A tryptophan sits among the helices of the binding site on this target, a DUF3786 domain-containing protein from Desulfosporosinus. The starting design was a 66-residue minibinder with three helices. All structures were computed, and effects on binding were judged from models rather than measured.

Target sequence: MLRLGATLSGDKLSIKCLGKDFTVDAKGNIISDCHVNIWVTVPLLNYIIHCAGNDLTGKWVTFRELSKEKIWDSYFEHKFEKPLKQIADIYPDLLEDMIHIFGGKQVEKSYSSDISLVLYPLPKVPMLICYSKPEEDLESKLNVFFDSSAGDNLNVDLIYSLCGGLLTMFEKIKSRHIQP

Starting binder: MEEFDLENIIKVYKRYMRELIDEFLKEMDEFDDDPDLREFDEDTRKKIKRFKASILERLYKLLKED

Structure prediction before any mutation:
């Protein structure tokens, strides 16, 4: 299963989703080590069925550049980047959780940010997150990038769905740690 | 076949894709009430609405192709 970055064991196929196993058997039964929702499950199943298996290019691009639709500059910001930024502002340990719990890797050279890390929602759909914490009168900043090959490995509309599902997961983690 | 029969996985995928499409339809029904989109002017919001409709069409095509 080299095209997926997956493991096949008997009749079970497993892929890593943020470092956690997502497993499907030949009967279509789903077994997951993490809480998955419809917004994540559909992209994961589509990836299993359709991923081309193209190697990563190592070139980070914006979601607009993947989709080639200018509307994504603003829409992706409002639906994913801004909400994720707000979570990180309230729960700064989210970035440590991304690294230590969810298989993320901190990287050093990242668009003049305070911290940059790479997540692997899927093995061949990495996501670079660049975050700058808020200052007295300056808002925080969060930008998200993808490997330029991502659109070959998962349909771009489903990459958007996946991001929405991940946002829900991170919101849940924040709520558990910042409970009033 | 890729040494792993995908037939049942495709059936499950199609069922979940229908549910995902239903969620996108709910977003379209609630589009005018979405506070996140209030920052956009009327022309931009019209473009976003047409864009979301095109995403639905593309998702429906994915469902039919499998």
């Amino acid at each position: 299963m080299l095209r997926l970055g997956a493991t096949l064991s008997g009749d079970k196929l497993s892929i890593k989703c943020l470092g956690k196993d997502f497993t499907v058997d030949a009967k279509g039964n789903i077994i997951s080590d993490c809480h998955v929702n419809i917004w994540v499950t559909v992209p994961l199943l589509n990836y299993i069925i359709h991923c081309a298996g193209n190697d990563l290019t190592g070139k980070w691009v914006t979601f607009r550049e993947l989709s080639k639709e200018k509307i994504w500059d603003s829409y992706f910001e409002h639906k994913f980047e801004k909400p994720l930024k707000q979570i990180a502002d309230i729960y700064p340990d989210l970035l440590e959780d991304m690294i230590h719990i969810f298989g993320g890797k901190q990287v050093e050279k990242s668009y003049s940010s305070d911290i940059s890390l790479v997540l692997y929602p899927l093995p061949k759909v990495p996501m670079l997150i660049c975050y700058s914490k808020p200052e007295e009168d300056l808002e925080s900043k969060l930008n998200v990038f993808f490997d330029s090959s991502a659109g070959d490995n998962l349909n771009v509309d489903l990459i958007y769905s996946l991001c929405g599902g991940l946002l829900t997961m991170f919101e849940k983690i924040k709520s558990r740690h910042i409970q009033p | 076949m890729e040494e792993f029969d995908l037939e049942n996985i495709i059936k499950v995928y199609k069922r979940y894709m229908r549910e995902l499409i239903d969620e996108f339809l709910k977003e379209m029904d609630e589009f005018d009430d979405d506070p996140d989109l209030r920052e956009f002017d009327e022309d931009t919001r019209k473009k976003i609405k047409r864009f979301k409709a095109s995403i639905l069409e593309r998702l429906y095509k994915l469902l039919k192709e499998d």

The binder's first helix lay across that tryptophan, W39, and its third met target residues E69 to Y75. Below, replaced residues always belong to the binder, and the partners they touch belong to the target.

## Mutant 1

The replacements were E to Q at position 3, which had no steady contact, and Y to H at position 16, where the first-helix tyrosine touched I30, I38, T41 and L45. The variant was predicted to bind about as well as the start, which was retained. Histidine kept I38 and hydrogen-bonded to T41, perhaps offsetting the lost packing.

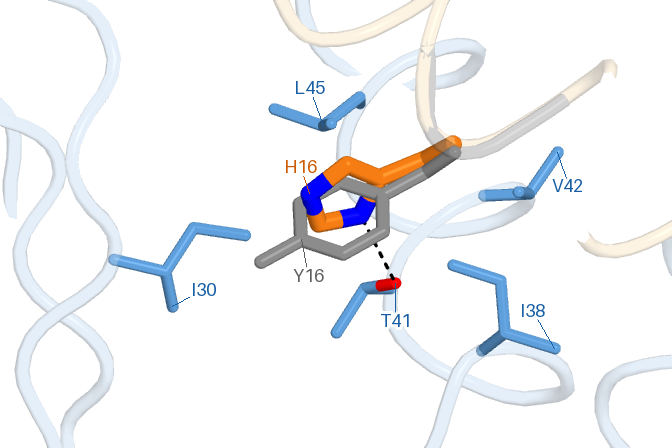
Y to H at position 16 near target I30, I38, T41 and L45, with the old side chain gray, the new orange and the target blue. The close-ups each come from a single predicted structure, whose polar contacts are dashed; the text goes by what most predictions agree on, which may be fewer bonds.

## Mutant 2

E to I at position 39 removed a second-helix partner of H78 and K82, while R to M at position 58 removed third-helix salt bridges to E69 and D157. The pair left the binder far weaker in the prediction. Isoleucine rested on H78 and methionine on N155 and D157, but neither could pair with a charge, a likely cause.

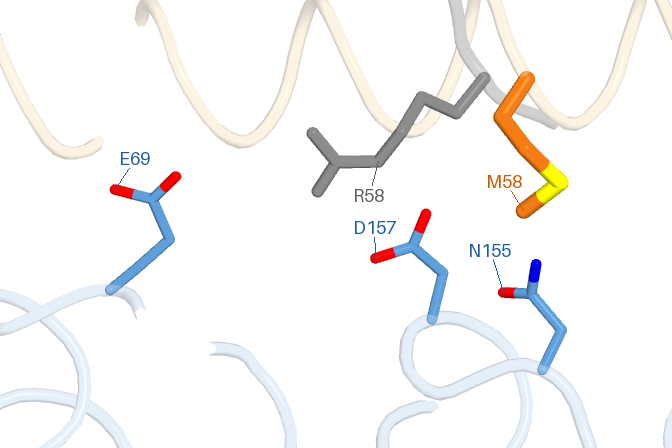
R to M at position 58, with target E69, N155 and D157.

## Mutant 3

E to R at position 2, which grazed the target's N-terminus, accompanied D to N at position 36, previously salt-bridged to K79. No effect on affinity was expected, and neither was adopted. Arginine found no partner and asparagine only brushed H78 and P83, suggesting that this bridge was dispensable.

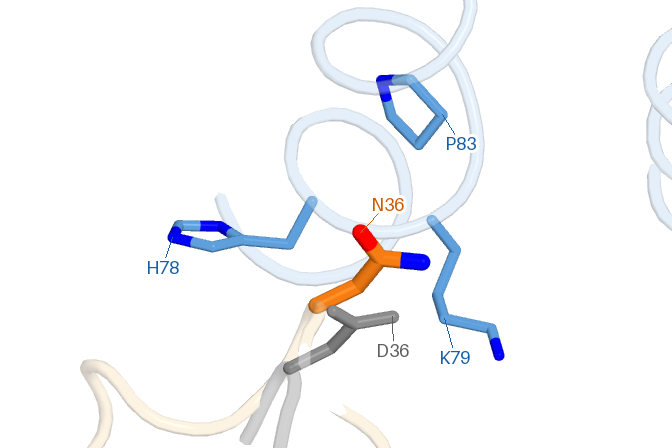
D to N at position 36, with target H78, K79 and P83.

## Mutant 4

I to M at position 9 altered a first-helix contact with V24 and I49, and D to N at position 34 neutralized a loop partner of K79. Put simply, this binder was predicted to stick less tightly. Methionine shifted to I48, asparagine lost contact, and binder N8 lost its hydrogen bond to the A26 backbone. Either replacement could have been responsible.

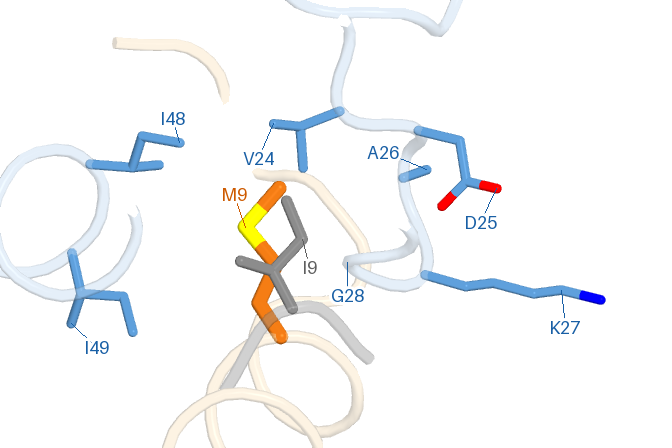
I to M at position 9, with target V24 to G28, I48 and I49.

## Mutant 5

This mutant combined F to K at position 4, whose ring lay against L8, D11, D25 and A26, with E to Y at position 27, which grazed W39. Modelled with the target, it seemed a weaker binder. Neither new residue made steady contact, and binder F24 lost Y160, so the cost could have arisen at either end of the first helix.

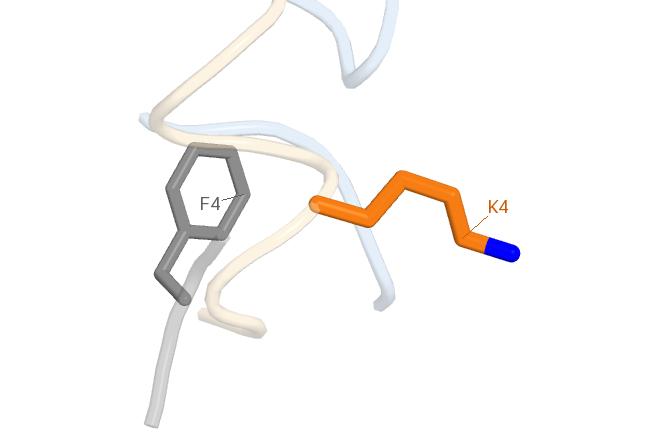
F to K at position 4, with the old binder laid onto the new pose and no target residue close enough to draw.

## Mutant 6

Y to L at position 16 revisited the tyrosine on I30, I38, T41 and L45, alongside K to Q at position 52, which packed against and hydrogen-bonded to Y75. The variant behaved as an improved binder in the model and became the best design so far. Leucine touched only I38, and glutamine kept both interactions with Y75. Binder E27 gained a salt bridge to K79 and a hydrogen bond to Y160, so the benefit may have been indirect.

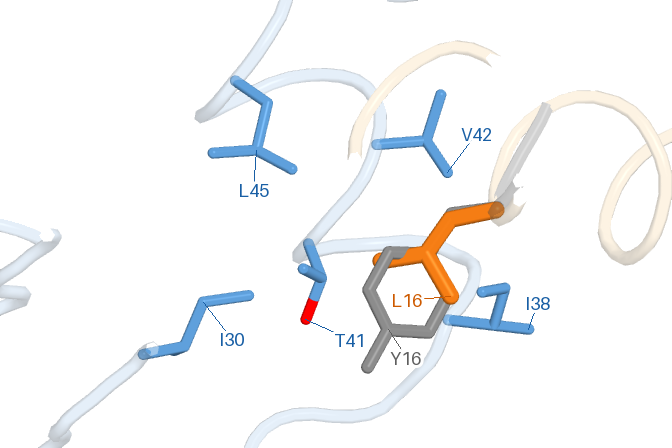
Y to L at position 16, with target I30, I38, T41, V42 and L45.

## Mutant 7

E to D at position 39, by now without steady contact, came with I to K at position 55, a third-helix residue on W72 and D157. These left the binder weaker by prediction. Aspartate remained unengaged, and lysine touched W72 but formed no bridge to D157. A charge probably suited this aromatic surface poorly.

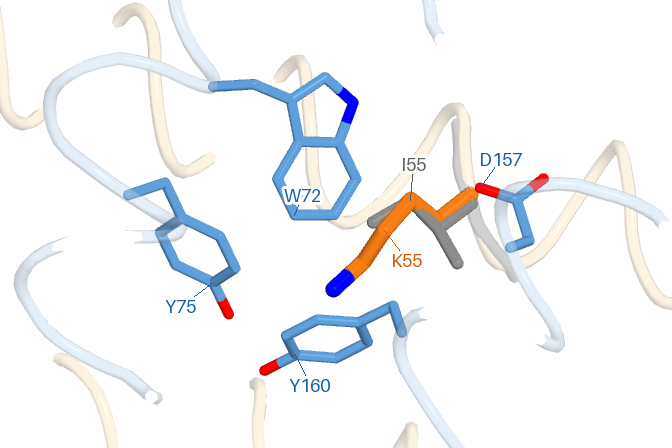
I to K at position 55, with target W72, Y75, D157 and Y160.

## Mutant 8

L to R at position 16 and L to A at position 20 changed two leucines on I38, the latter also covering W39 and V42. The predicted effect on affinity was severely detrimental. Arginine only skimmed the surface, alanine reached just I38, and binder F24 lost W39 and Y160. Adding charge while removing bulk likely disrupted this hydrophobic patch.

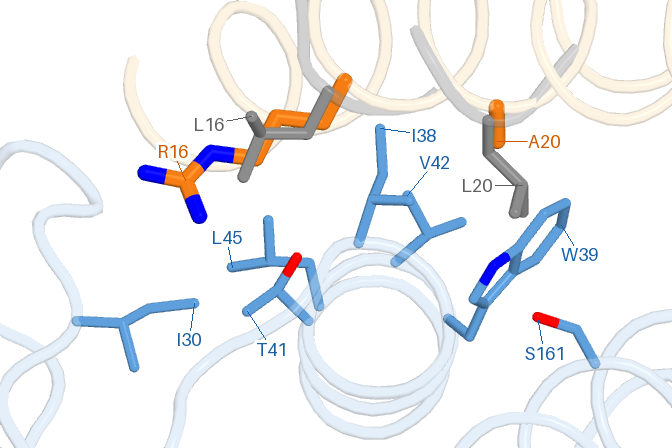
L to R at position 16 and L to A at position 20, with target residues including I38, W39 and V42.

## Mutant 9

F to M at position 40 changed a loop residue resting on H78, and E to F at position 65 changed one without steady contact. This binder was expected to stick much as before, and was not kept. Methionine left H78 while the new ring reached H50, possibly an even trade.

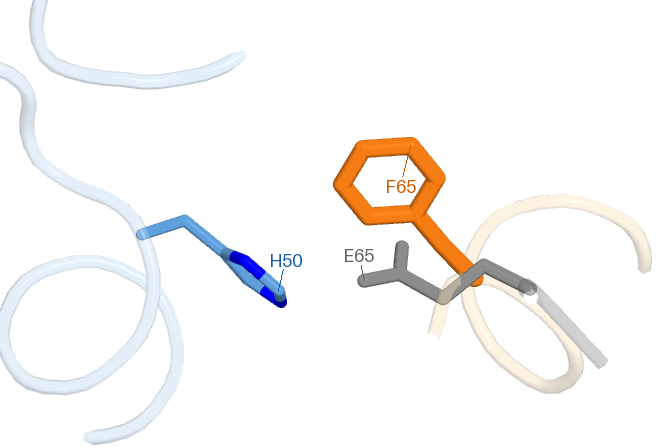
E to F at position 65, with target H50.

## Mutant 10

E to D at position 27 shortened the partner of Y75, K79 and Y160, and F to L at position 40 removed the ring on H78. The modelled complex suggested a stronger binder, which became the best design so far. Aspartate kept the K79 bridge and Y160 hydrogen bond, giving up Y75 but touching W39. Leucine made no steady contact, while binder F31 gained Y75. The shorter acid may have fitted better, though it was not tested alone.

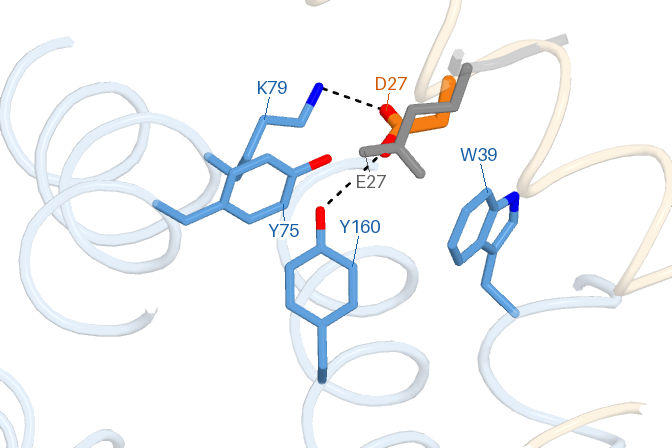
E to D at position 27, with target W39, Y75, K79 and Y160.

## Mutant 11

The replacements were F to M at position 4, then on L8, D11, K12, L13 and A26, and I to F at position 9, on V24 and I49. The variant behaved as a compromised binder in the model. Methionine touched only V24. The new ring added G28, L45 and I48, but binder N8, V12 and Y13 each lost an interaction, suggesting that its bulk displaced the helix.

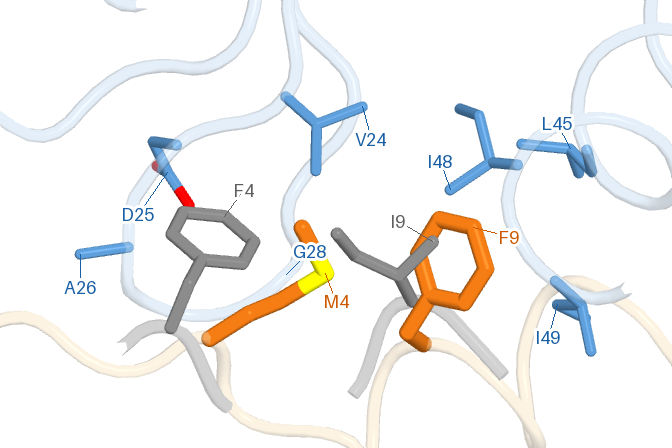
F to M at position 4 and I to F at position 9, with target residues including V24, L45 and I49.

## Mutant 12

F to G at position 24 removed a ring spanning W39, Y160 and S161, while L to F at position 37 enlarged a contact with H78. Together they left a weaker predicted binder. The new phenylalanine still touched H78, but glycine scarcely reached W39, and binder D27 lost its K79 bridge. Glycine probably sacrificed both packing and helix stability.

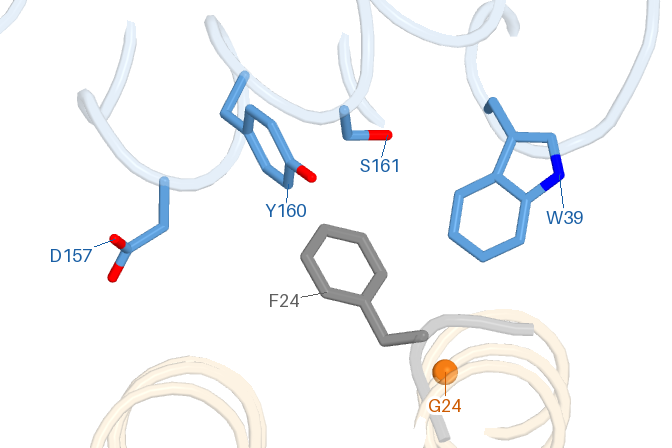
F to G at position 24, with target W39, D157, Y160 and S161.

## Mutant 13

F to L at position 31 trimmed a residue on Y75, H78 and K79, and L to A at position 62 trimmed one on N155 and L158. The computed effect on affinity was detrimental. Leucine retained only Y75 and alanine nothing, so reduced surface coverage was the likely cost.

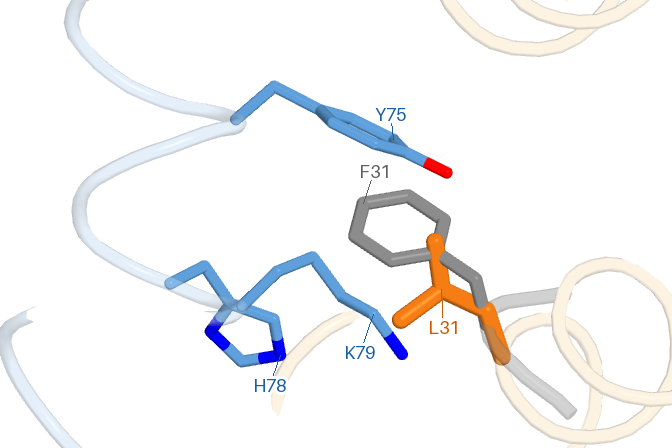
F to L at position 31, with target Y75, H78 and K79.

## Mutant 14

F to E at position 4 removed the ring on L8, D11, K12, L13 and A26, joined by I to L at position 9, on V24 and I49. Binding was predicted to be about as tight as before, and the best design so far stood. Glutamate made no steady contact and leucine kept only I49. The ring thus appeared dispensable, casting suspicion on the accompanying replacements in mutants 5 and 11.

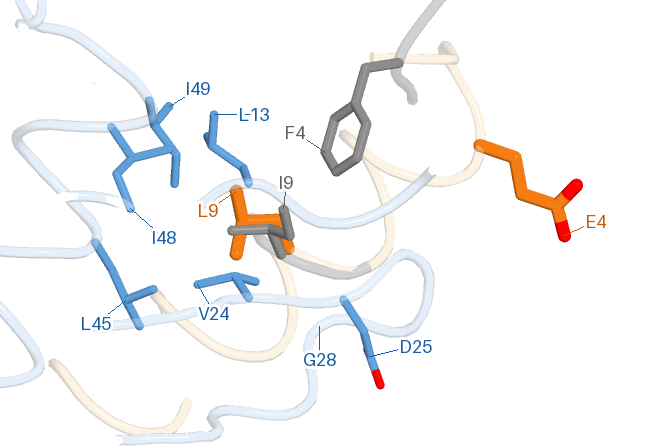
F to E at position 4 and I to L at position 9, with target residues including L13, V24 and I49.

## Mutant 15

V to L at position 12, which touched G28, was paired with I to F at position 48, a third-helix residue on I71. In the modelled complex this seemed a stronger binder, and it became the best design so far. Leucine reached I30 and L45, phenylalanine spread across I71, S74, Y75 and H78, and binder D36 gained a hydrogen bond to Q86. Both larger side chains plausibly filled available space.

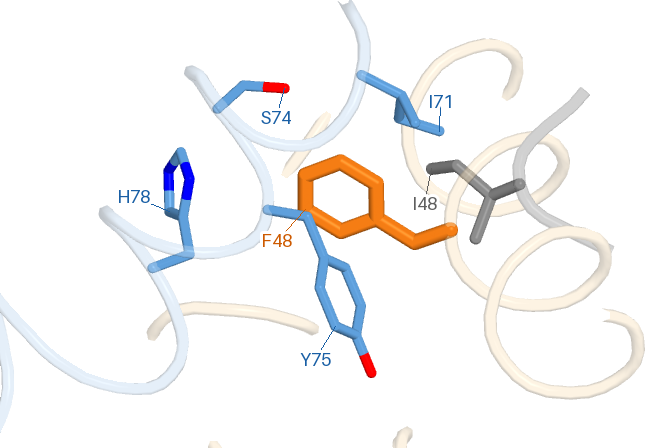
I to F at position 48, with target I71, S74, Y75 and H78.

## Mutant 16

Y to F at position 13 removed the hydroxyl bonded to N46 from a ring lying on V42, L45 and I49, while F to L at position 48 shrank the contact with I71, S74, Y75 and H78. The variant was predicted to be a compromised binder. Position 13 kept its packing without the hydrogen bond, and leucine lost S74 and H78. Either loss could explain the decline.

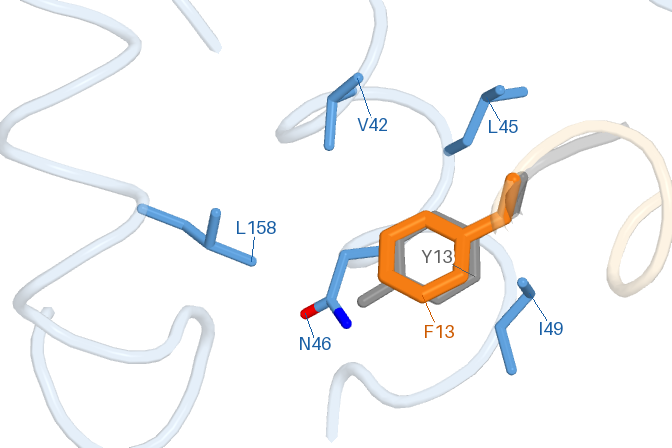
Y to F at position 13, with target V42, L45, N46, I49 and L158.

## What the target wants

Mutant 15 was the overall best, with a confidently modelled interface and far better predicted binding than the start. It carried L12, L16, D27, L40, F48 and Q52.

Final binder: MEEFDLENIIKLYKRLMRELIDEFLKDMDEFDDDPDLRELDEDTRKKFKRFQASILERLYKLLKED

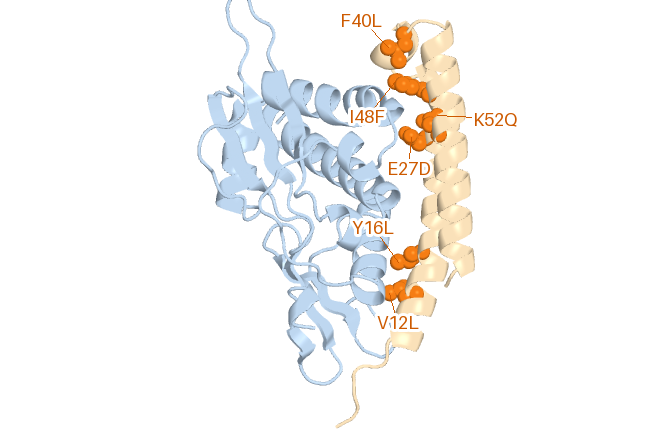
The final complex, with the target pale blue, the binder pale orange and side chains differing from the start as orange spheres.

Because replacements came in pairs, individual preferences remain inferences. Along the first helix, the predictions favor isoleucine or leucine at binder position 9, leucines at 12, 16 and 20, and phenylalanine at 24, covering the target's hydrophobic surface from I49 to W39 and Y160. Along the third, they favor phenylalanine at 48 against I71 and Y75, with hydrophobic side chains at 55 and 62.

The favored polar partners are binder Y13 for target N46, D27 for K79, Q52 for Y75, and R58 for E69 and D157. Positions 2 to 4 appear tolerant. The predictions argue against positive charge at 16 or 55, a ring at 9, removing the charge at 58, and shrinking the side chains at 20, 24, 31, 48 or 62.